# Shaping an antibody interface with a helix-turn-helix regulator

The starting design is an antibody Fv set against a helix-turn-helix transcriptional regulator from Mycobacteriales, possibly just one domain of that protein.

Target: MIVYLSRGEIAERLGLSLDTVKSYDKLGYLPEPDAQIGRNKGWLPATIDAWNADRPGRGARTDLRES

Starting design: VH: EVQLQQSGAELVKPGASVKISCKASGYTFTVFGMNWVKQSRGKSLEWIGYILPKSDKTNYNQRFKGKATLTVDKSSSTAYIQLNSLTSEDSAVYYCARGVGVRAPRMDYWGQGTSVTVSS VL: DIVMTQTTSSLSASLGDRVTISCRASQDIDDFLNWYQQKPDGTVKLLLYYADNLNSGVPSRFSGSGSGTDYSLTISNLEPEDIATYYCQQFKSSPTTFGGGTKLEIK

Here is the predicted structure of the unmutated complex.
């Protein structure tokens, strides 16, 4: 069974608020989804982990995080 | 470290085609988009388009449709731009630049640039 | 297309000075604006994204401000490595477009 992350699950995984991840999605900042059912997007954990490790502002993330 | 290494300078005749490579290293190639940007001598930067390596989806500046073709080779983490039917107006430095996210507007790492000179 | 105008094409300043580089958009871009530095050797790097957010590794002497159609890049305490051309970029609508650049020289 292949498990995809929702935006809420991305937030949980990365230690970000859901509002931050929603903002990233709106701005086109997230990587391409790995799956989509209707309007619901899904990302493989590996996709998110690779994106997070390699994107600008990784680490403490104070430049993009609200508290 | 993220690096984008572009192929060397090109001197070509009018009417020919050229293909420039941009080899990416230091990050997961399929997670970020790749932009191409043209800079003519003494002029500003002009966005050509981007390609999303995972899906091969492209988005072109309308001014470059028919002139430029963007492709990737995922197995070698290399992006390409092919320029067709070259004229002197195509003489420029061409940059690849990594784009963050699906809209790829934020170009956080750039290649060193490839000079293309079209001479009769 | 959204036209980005950098009225000052070149600017000369002294080490330690504070300089401001302006960028105007032909329509409201809602802070969808990035700033880039191009060194004389052609090397390009991202300085600021979304008008006022500092890219990782960029010195804090760089800052951004503005809203709507009028944006600025401020460099405080100029250093020799700041010799470059600075470009703004809007990404509110496709195609993304750049300003004409402002070349900064240090006396």
């Amino acid at each position: 069974m292949i498990v995809y992350l929702s935006r809420g699950e991305i937030a949980e995984r990365l230690g970000l608020s859901l509002d931050t991840v929603k903002s990233y999605d709106k701005l086109g900042y997230l990587p391409e989804p790995d799956a989509q059912i209707g309007r619901n997007k899904g990302w493989l954990p590996a996709t998110i982990d690779a994106w997070n490790a390699d994107r600008p502002g990784r680490g403490a993330r104070t430049d993009l995080r609200e508290s | 470290e993220v690096q984008l290494q572009q192929s060397g300078a090109e001197l070509v005749k009018p009417g020919a085609s050229v293909k420039i490579s941009c080899k990416a290293s230091g990050y997961t190639f399929t997670v970020f988009g790749m932009n191409w940007v043209k800079q003519s001598r003494g002029k500003s930067l002009e966005w050509i388009g981007y390609i999303l390596p995972k899906s091969d989806k492209t988005n072109y500046n309308q001014r470059f449709k028919g002139k430029a073709t963007l492709t990737v080779d995922k197995s070698s983490s290399t992006a390409y731009i092919q320029l067709n039917s070259l004229t002197s107006e195509d003489s420029a430095v061409y940059y690849c630049a990594r784009g963050v996210g699906v809209r790829a507007p934020r170009m956080d790492y750039w290649g060193q640039g490839t000079s293309v000179t079209v001479s009769s | 297309d959204i036209v980005m105008t950098q009225t000052t094409s070149s600017l000369s300043a002294s080490l330690g000075d504070r300089v401001t580089i302006s960028c105007r958009a032909s329509q409201d871009i809602d802070d969808f604006l990035n700033w880039y530095q191009q060194k004389p050797d052609g090397t390009v790097k991202l300085l600021l994204y979304y008008a006022d957010n500092l890219n990782s590794g960029v010195p804090s002497r760089f800052s951004g401000s503005g809203s709507g159609t009028d944006y600025s890049l401020t460099i405080s305490n100029l250093e020799p490595e700041d010799i470059a051309t600075y470009y703004c970029q809007q990404f509110k609508s496709s195609p993304t477009t750049f300003g004409g650049g402002t070349k900064l020289e240090i006396k």

Residues are numbered sequentially along each chain. Antibody residues are marked heavy or light, and all others belong to the target. Nothing here is measured: both structures and binding effects are computational predictions.

Heavy CDR-H3 lies along the loop from Gly28 to Glu32 and also reaches Pro56. CDR-H1 rests on Ala50, Trp51 and Asp54, CDR-H2 meets Glu32 and Asp34, and the light chain touches Leu27 and Asp63. Each step starts from the best design so far and is compared with it.

## CDR-H1 and the Tyr29 patch

Is the heavy Val31Ser variant a weaker or stronger partner for the target?

Result: Weaker, the prediction says, so valine stays. It packs against helical Ala50 and Trp51, a greasy surface that small, polar serine probably covers poorly. The variant has no reliably modelled position.

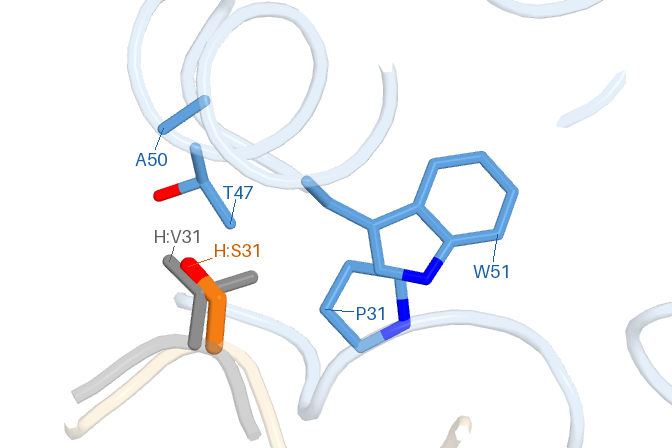
Heavy Val31Ser beside Ala50 and Trp51, with the old side chain gray, the new one orange and target residues blue. These views use one predicted model apiece and draw its polar contacts as dashes; a bond that most other predictions lack is treated as absent in the text.

How would heavy Gly26His/Arg106His change the interaction?

Result: It is predicted to strengthen it, and both swaps are kept. Heavy Gly26 only grazes Asp54, and its replacement finds no lasting contact. Heavy His106 still lies against Tyr29 but lacks arginine's hydrogen bond to it. Light Tyr49 gains Pro56, while heavy Phe32 leaves Arg55. These contacts do not clearly explain the gain.

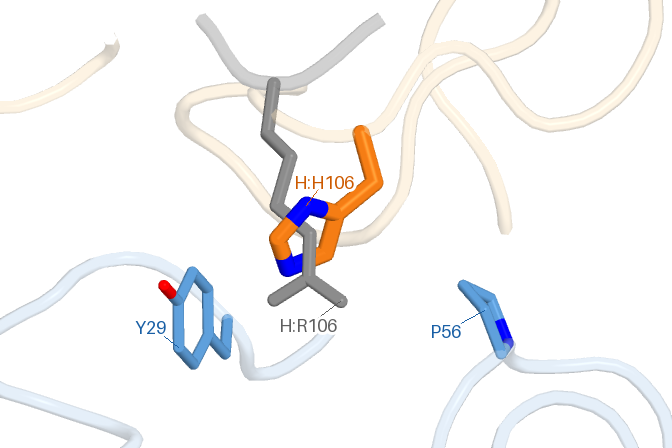
Heavy Arg106His with Tyr29 and Pro56.

Is heavy His106Leu with light Phe32Lys a favourable change?

Result: Yes, it is computed to be favourable, and both carry forward. Heavy Leu106 spans Tyr29 and Pro56, two rings that plausibly suit a hydrophobic partner. Light Lys32 preserves the contact with Leu27. Heavy Arg103 gains a hydrogen bond to the Lys26 backbone, while heavy Ser55 loses a backbone bond with Glu32. Neither swap can be credited alone.

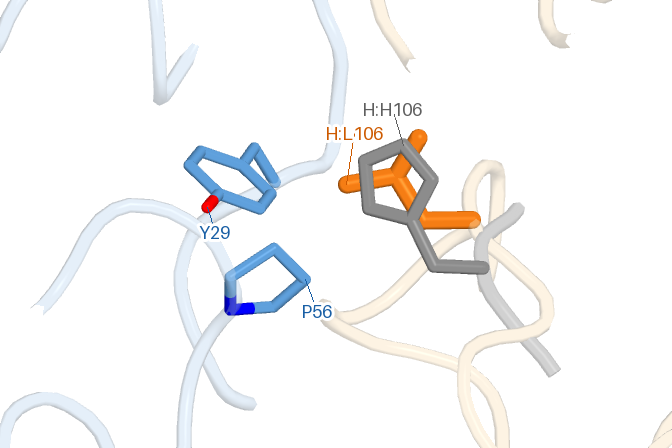
Heavy His106Leu with Tyr29 and Pro56.

## Around Trp51 and the acidic residues

Does heavy Tyr27Lys/Lys54His make a weaker or stronger partner?

Result: Far weaker, by prediction, and the pair is dropped. Heavy Tyr27 only brushes Asp54, but heavy Lys54 forms a salt bridge with Asp34. Shorter and mostly uncharged, histidine may be unable to replace it, though the variant's placement is too uncertain to tell.

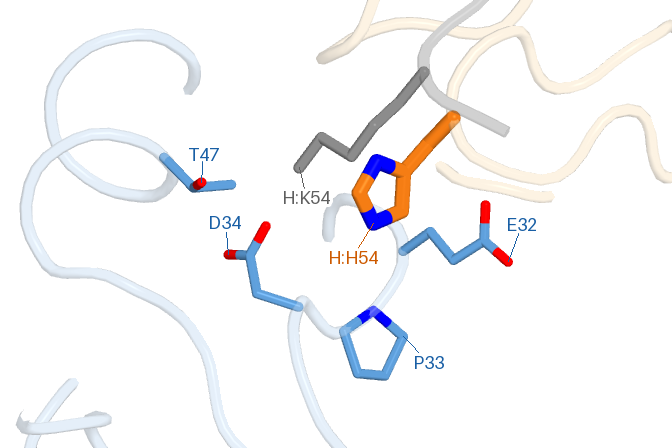
Heavy Lys54His near Glu32 and Asp34.

What would heavy Phe32Glu/Pro105Tyr do to binding?

Result: It is expected to weaken it greatly, so neither swap stays. Heavy Phe32 packs against Trp51 and Asp54, where glutamate could bring like charges together. Heavy Pro105 hardly reaches Leu27 and Gly28, but may shape its own loop. No dependable arrangement emerges to check either idea.

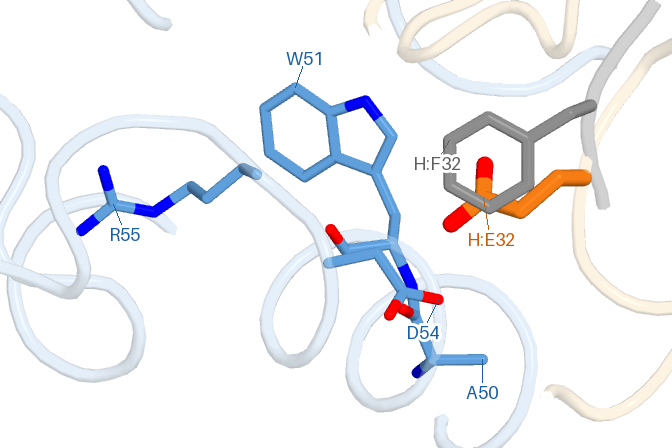
Heavy Phe32Glu near Trp51 and Asp54.

Is heavy Phe32His favourable for binding?

Result: Yes, the model favours it, and it joins the best design so far. Histidine keeps the contact with Trp51 and gives up the one with Asp54. Heavy Arg98 gains a salt bridge to Asp54, heavy Ser55 recovers its backbone bond with Glu32, and light Tyr49 hydrogen-bonds to Asp63. A smaller, polar ring may leave the aspartate freer to pair with arginine.

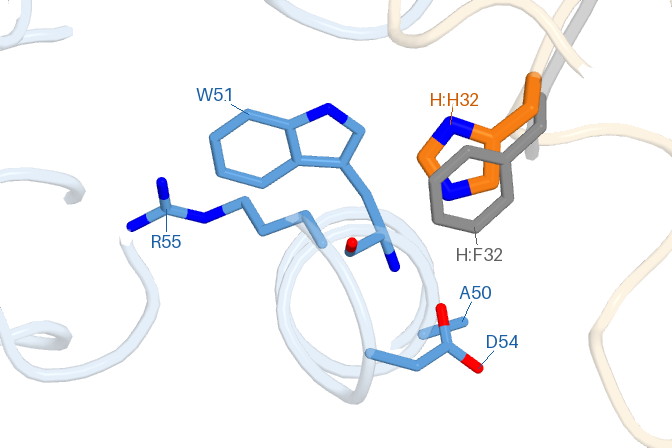
Heavy Phe32His near Trp51 and Asp54.

Is the variant with heavy Ser55Gly and light Tyr50Gly weaker or stronger?

Result: Much weaker in the prediction, and it is discarded. Heavy Ser55 hydrogen-bonds to Glu32. Light Tyr50 lies against Leu27, Leu64 and Arg65 and bonds to the Arg65 backbone. Glycine removes both side chains, which probably explains why the antibody finds no convincing fit.

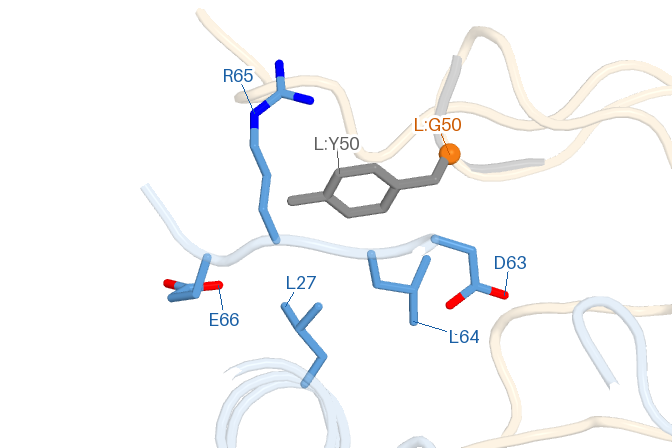
Light Tyr50Gly laid onto the earlier design's pose, near Leu27, Leu64 and Arg65.

How would heavy Val31Ser with light Asp31Lys affect the interaction?

Result: It would weaken predicted binding sharply, so both are rejected. Heavy Val31 now covers Thr47 as well as Ala50 and Trp51, and serine has already fared worse here. Light Asp31 forms a salt bridge with Arg65, which lysine could turn into repulsion. The variant cannot be placed with confidence.

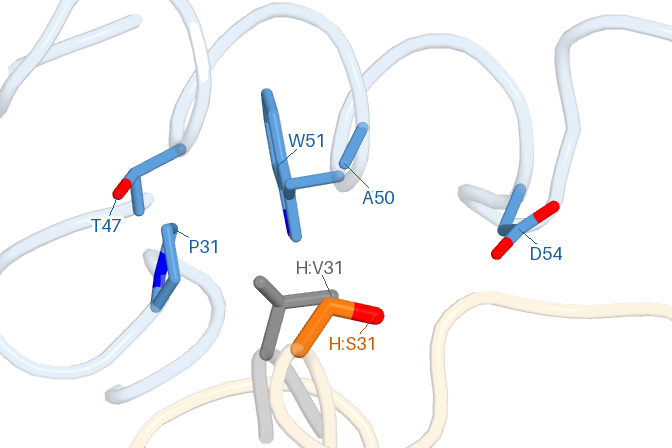
Heavy Val31Ser near Thr47, Ala50 and Trp51.

Is heavy His32Leu/Ser55Thr a favourable change?

Result: No, it is computed to be very unfavourable and is left behind. Leucine removes the flat ring beside Trp51, and threonine adds a methyl group where serine bonds to Glu32. Either might spoil the fit, but the modelled complex is too uncertain to say.

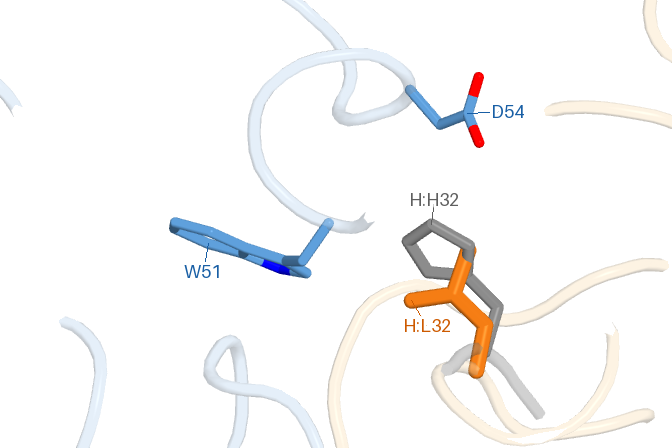
Heavy His32Leu near Trp51 and Asp54.

## CDR-H3 and its neighbours

Does heavy Arg103Gly give a weaker or stronger partner?

Result: Far weaker, the model suggests, so arginine stays. Glycine keeps the backbone-to-backbone bond with Gly28 but loses the packing there and the bond to the Lys26 backbone. Heavy His32 leaves Trp51 and light Tyr49 leaves Asp63, although heavy Val100 gains a backbone bond with Trp51. The arginine seems to steady the wider interface.

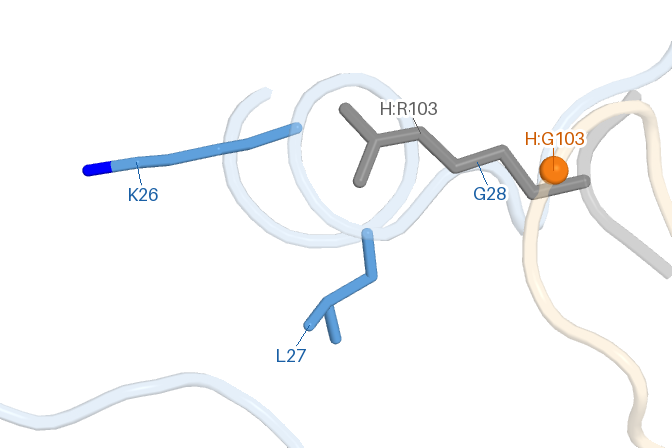
Heavy Arg103Gly with Lys26, Leu27 and Gly28.

How would heavy Leu52Arg/Val102Gly change binding?

Result: Predicted binding hardly changes, and the pair is not adopted. Heavy Arg52 adds a salt bridge to the existing contact with Glu32. Heavy Gly102 keeps the backbone bonds to Gly28 and Leu30 but loses valine's packing on Gly28 and Glu32. Heavy Ala104 picks up Gly28 and Tyr29, while heavy Arg103 releases Lys26. Gains and losses may cancel.

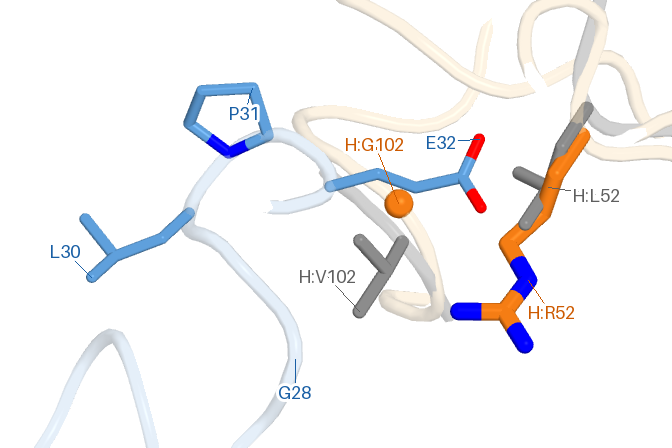
Heavy Val102Gly and Leu52Arg with Gly28, Leu30 and Glu32.

Is heavy Lys54Leu/Val100Ile favourable?

Result: No, it is predicted to be strongly unfavourable and is dropped. Heavy Leu54 still touches Glu32 but cannot form the salt bridge with Asp34. Heavy Ile100 meets Pro56 where valine meets Tyr29. Heavy His32 gains a bond to Asp54, but heavy Thr28 leaves Ala50 and light Tyr49 leaves Asp63. The lost charge pair is a plausible, unproven cause.

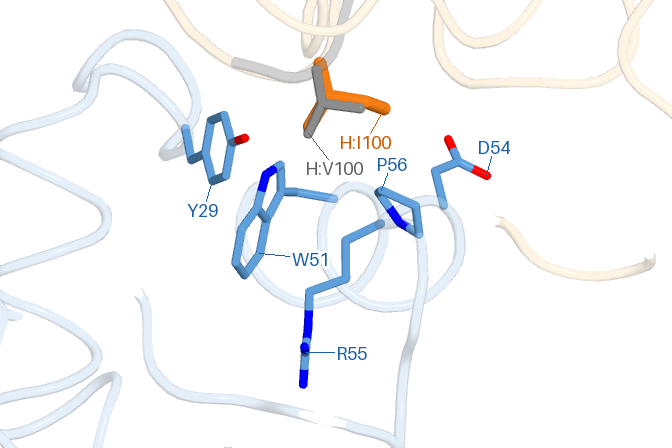
Heavy Val100Ile with Tyr29 and Pro56.

## The Ala50 helix and the flanking loops

Is the heavy Thr28Leu variant a weaker or stronger partner?

Result: Much weaker, as computed, so threonine stays. It sits against Ala50, where a longer side chain may not fit or the hydroxyl may be missed. No trustworthy placement is found for the variant.

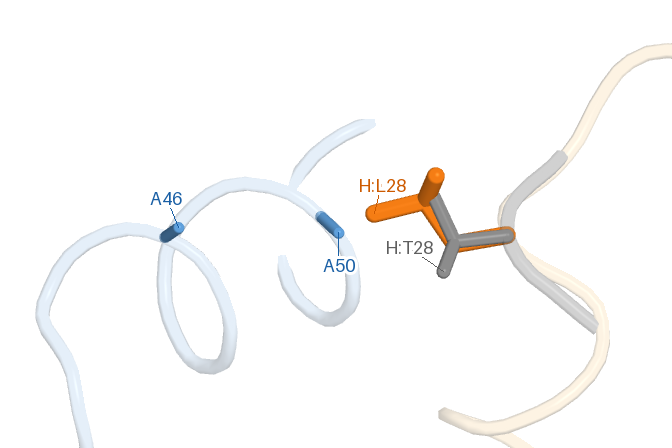
Heavy Thr28Leu laid onto the earlier design's pose, near Ala46 and Ala50.

What would heavy Val31Thr do to the interaction?

Result: It is expected to weaken it severely and is rejected, with no secure fit modelled. Threonine has nearly valine's shape but trades a methyl for a hydroxyl. Together with the serine result, this suggests that the patch of Thr47, Ala50 and Trp51 needs a nonpolar partner.

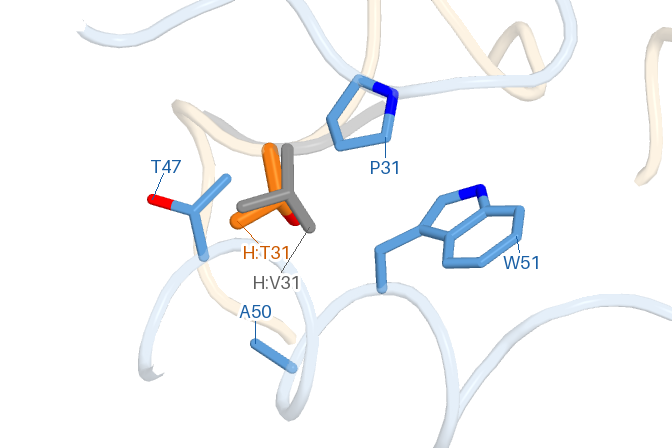
Heavy Val31Thr near Thr47, Ala50 and Trp51.

Is heavy Val102Ser a favourable change?

Result: Yes, the prediction is favourable, and it is kept. Serine retains the backbone bonds to Gly28 and Leu30 and the contact with Glu32, while adding a side-chain hydrogen bond to the Leu30 backbone. That bond, which neither valine nor glycine can offer, may outweigh the lost packing on Gly28 and heavy Ser55's lost backbone bond with Glu32.

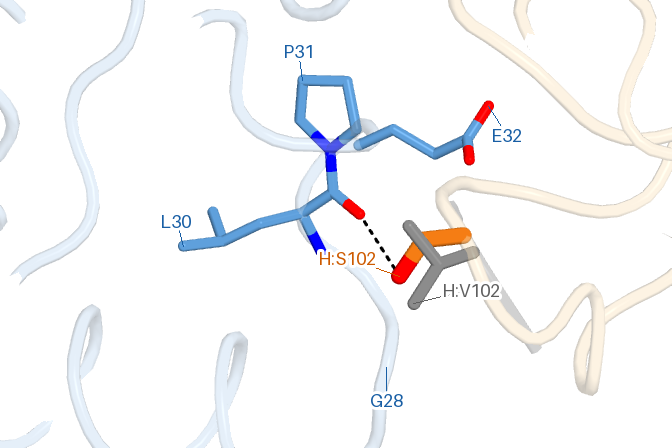
Heavy Val102Ser with Gly28, Leu30 and Glu32.

Does light Lys32Met/Asn55Tyr make a weaker or stronger partner?

Result: Far weaker, by prediction, so neither is retained. Light Met32 touches Leu27 as lysine does, and light Tyr55 packs against Pro56, which asparagine only skims. However, three heavy-chain contacts vanish: Val2 with Asp54, Val31 with Thr47, and Asp108 with Pro56. The tyrosine may crowd its neighbours, or the lysine's charge may matter.

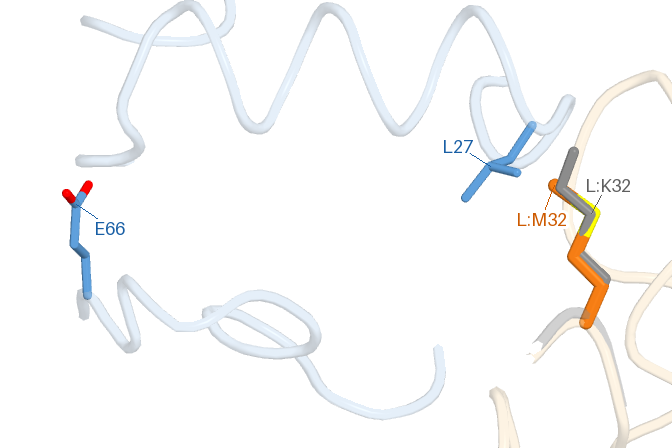
Light Lys32Met with Leu27 and Glu66.

## What the target asks of a binder

The best design overall carries heavy Gly26His/Phe32His/Val102Ser/Arg106Leu and light Phe32Lys. It is predicted to bind far better than the start, with a confidently modelled interface.

Final design: VH: EVQLQQSGAELVKPGASVKISCKASHYTFTVHGMNWVKQSRGKSLEWIGYILPKSDKTNYNQRFKGKATLTVDKSSSTAYIQLNSLTSEDSAVYYCARGVGSRAPLMDYWGQGTSVTVSS VL: DIVMTQTTSSLSASLGDRVTISCRASQDIDDKLNWYQQKPDGTVKLLLYYADNLNSGVPSRFSGSGSGTDYSLTISNLEPEDIATYYCQQFKSSPTTFGGGTKLEIK

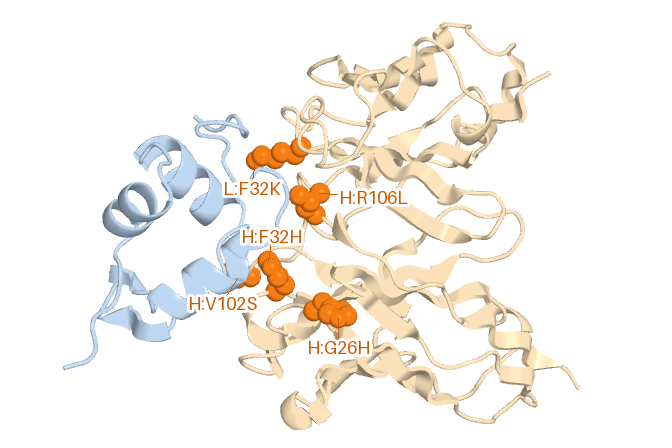
The whole final complex, with the target pale blue, the binder pale orange and the side chains that differ from the start as orange spheres.

The predictions favour a CDR-H3 that hydrogen-bonds to the target backbone from Lys26 to Leu30, through a small hydroxyl side chain at heavy 102 and arginine at heavy 103. On the Ala50 helix they favour compact threonine at heavy 28, nonpolar valine at heavy 31 and a histidine ring at heavy 32.

Support is less direct for hydrophobic heavy Leu106 across Tyr29 and Pro56, heavy Ser55 at Glu32, and the aromatic light Tyr49 and Tyr50 along the loop from Asp63 to Arg65. The same goes for the charge pairs: heavy Lys54 with Asp34, heavy Arg98 with Asp54, and light Asp31 with Arg65.

The predictions argue most clearly against a polar residue at heavy 31, leucine at heavy 28 and stripping the side chain from heavy 103. Paired swaps also caution against removing the charge at heavy 54, the ring at heavy 32 or the tyrosine at light 50.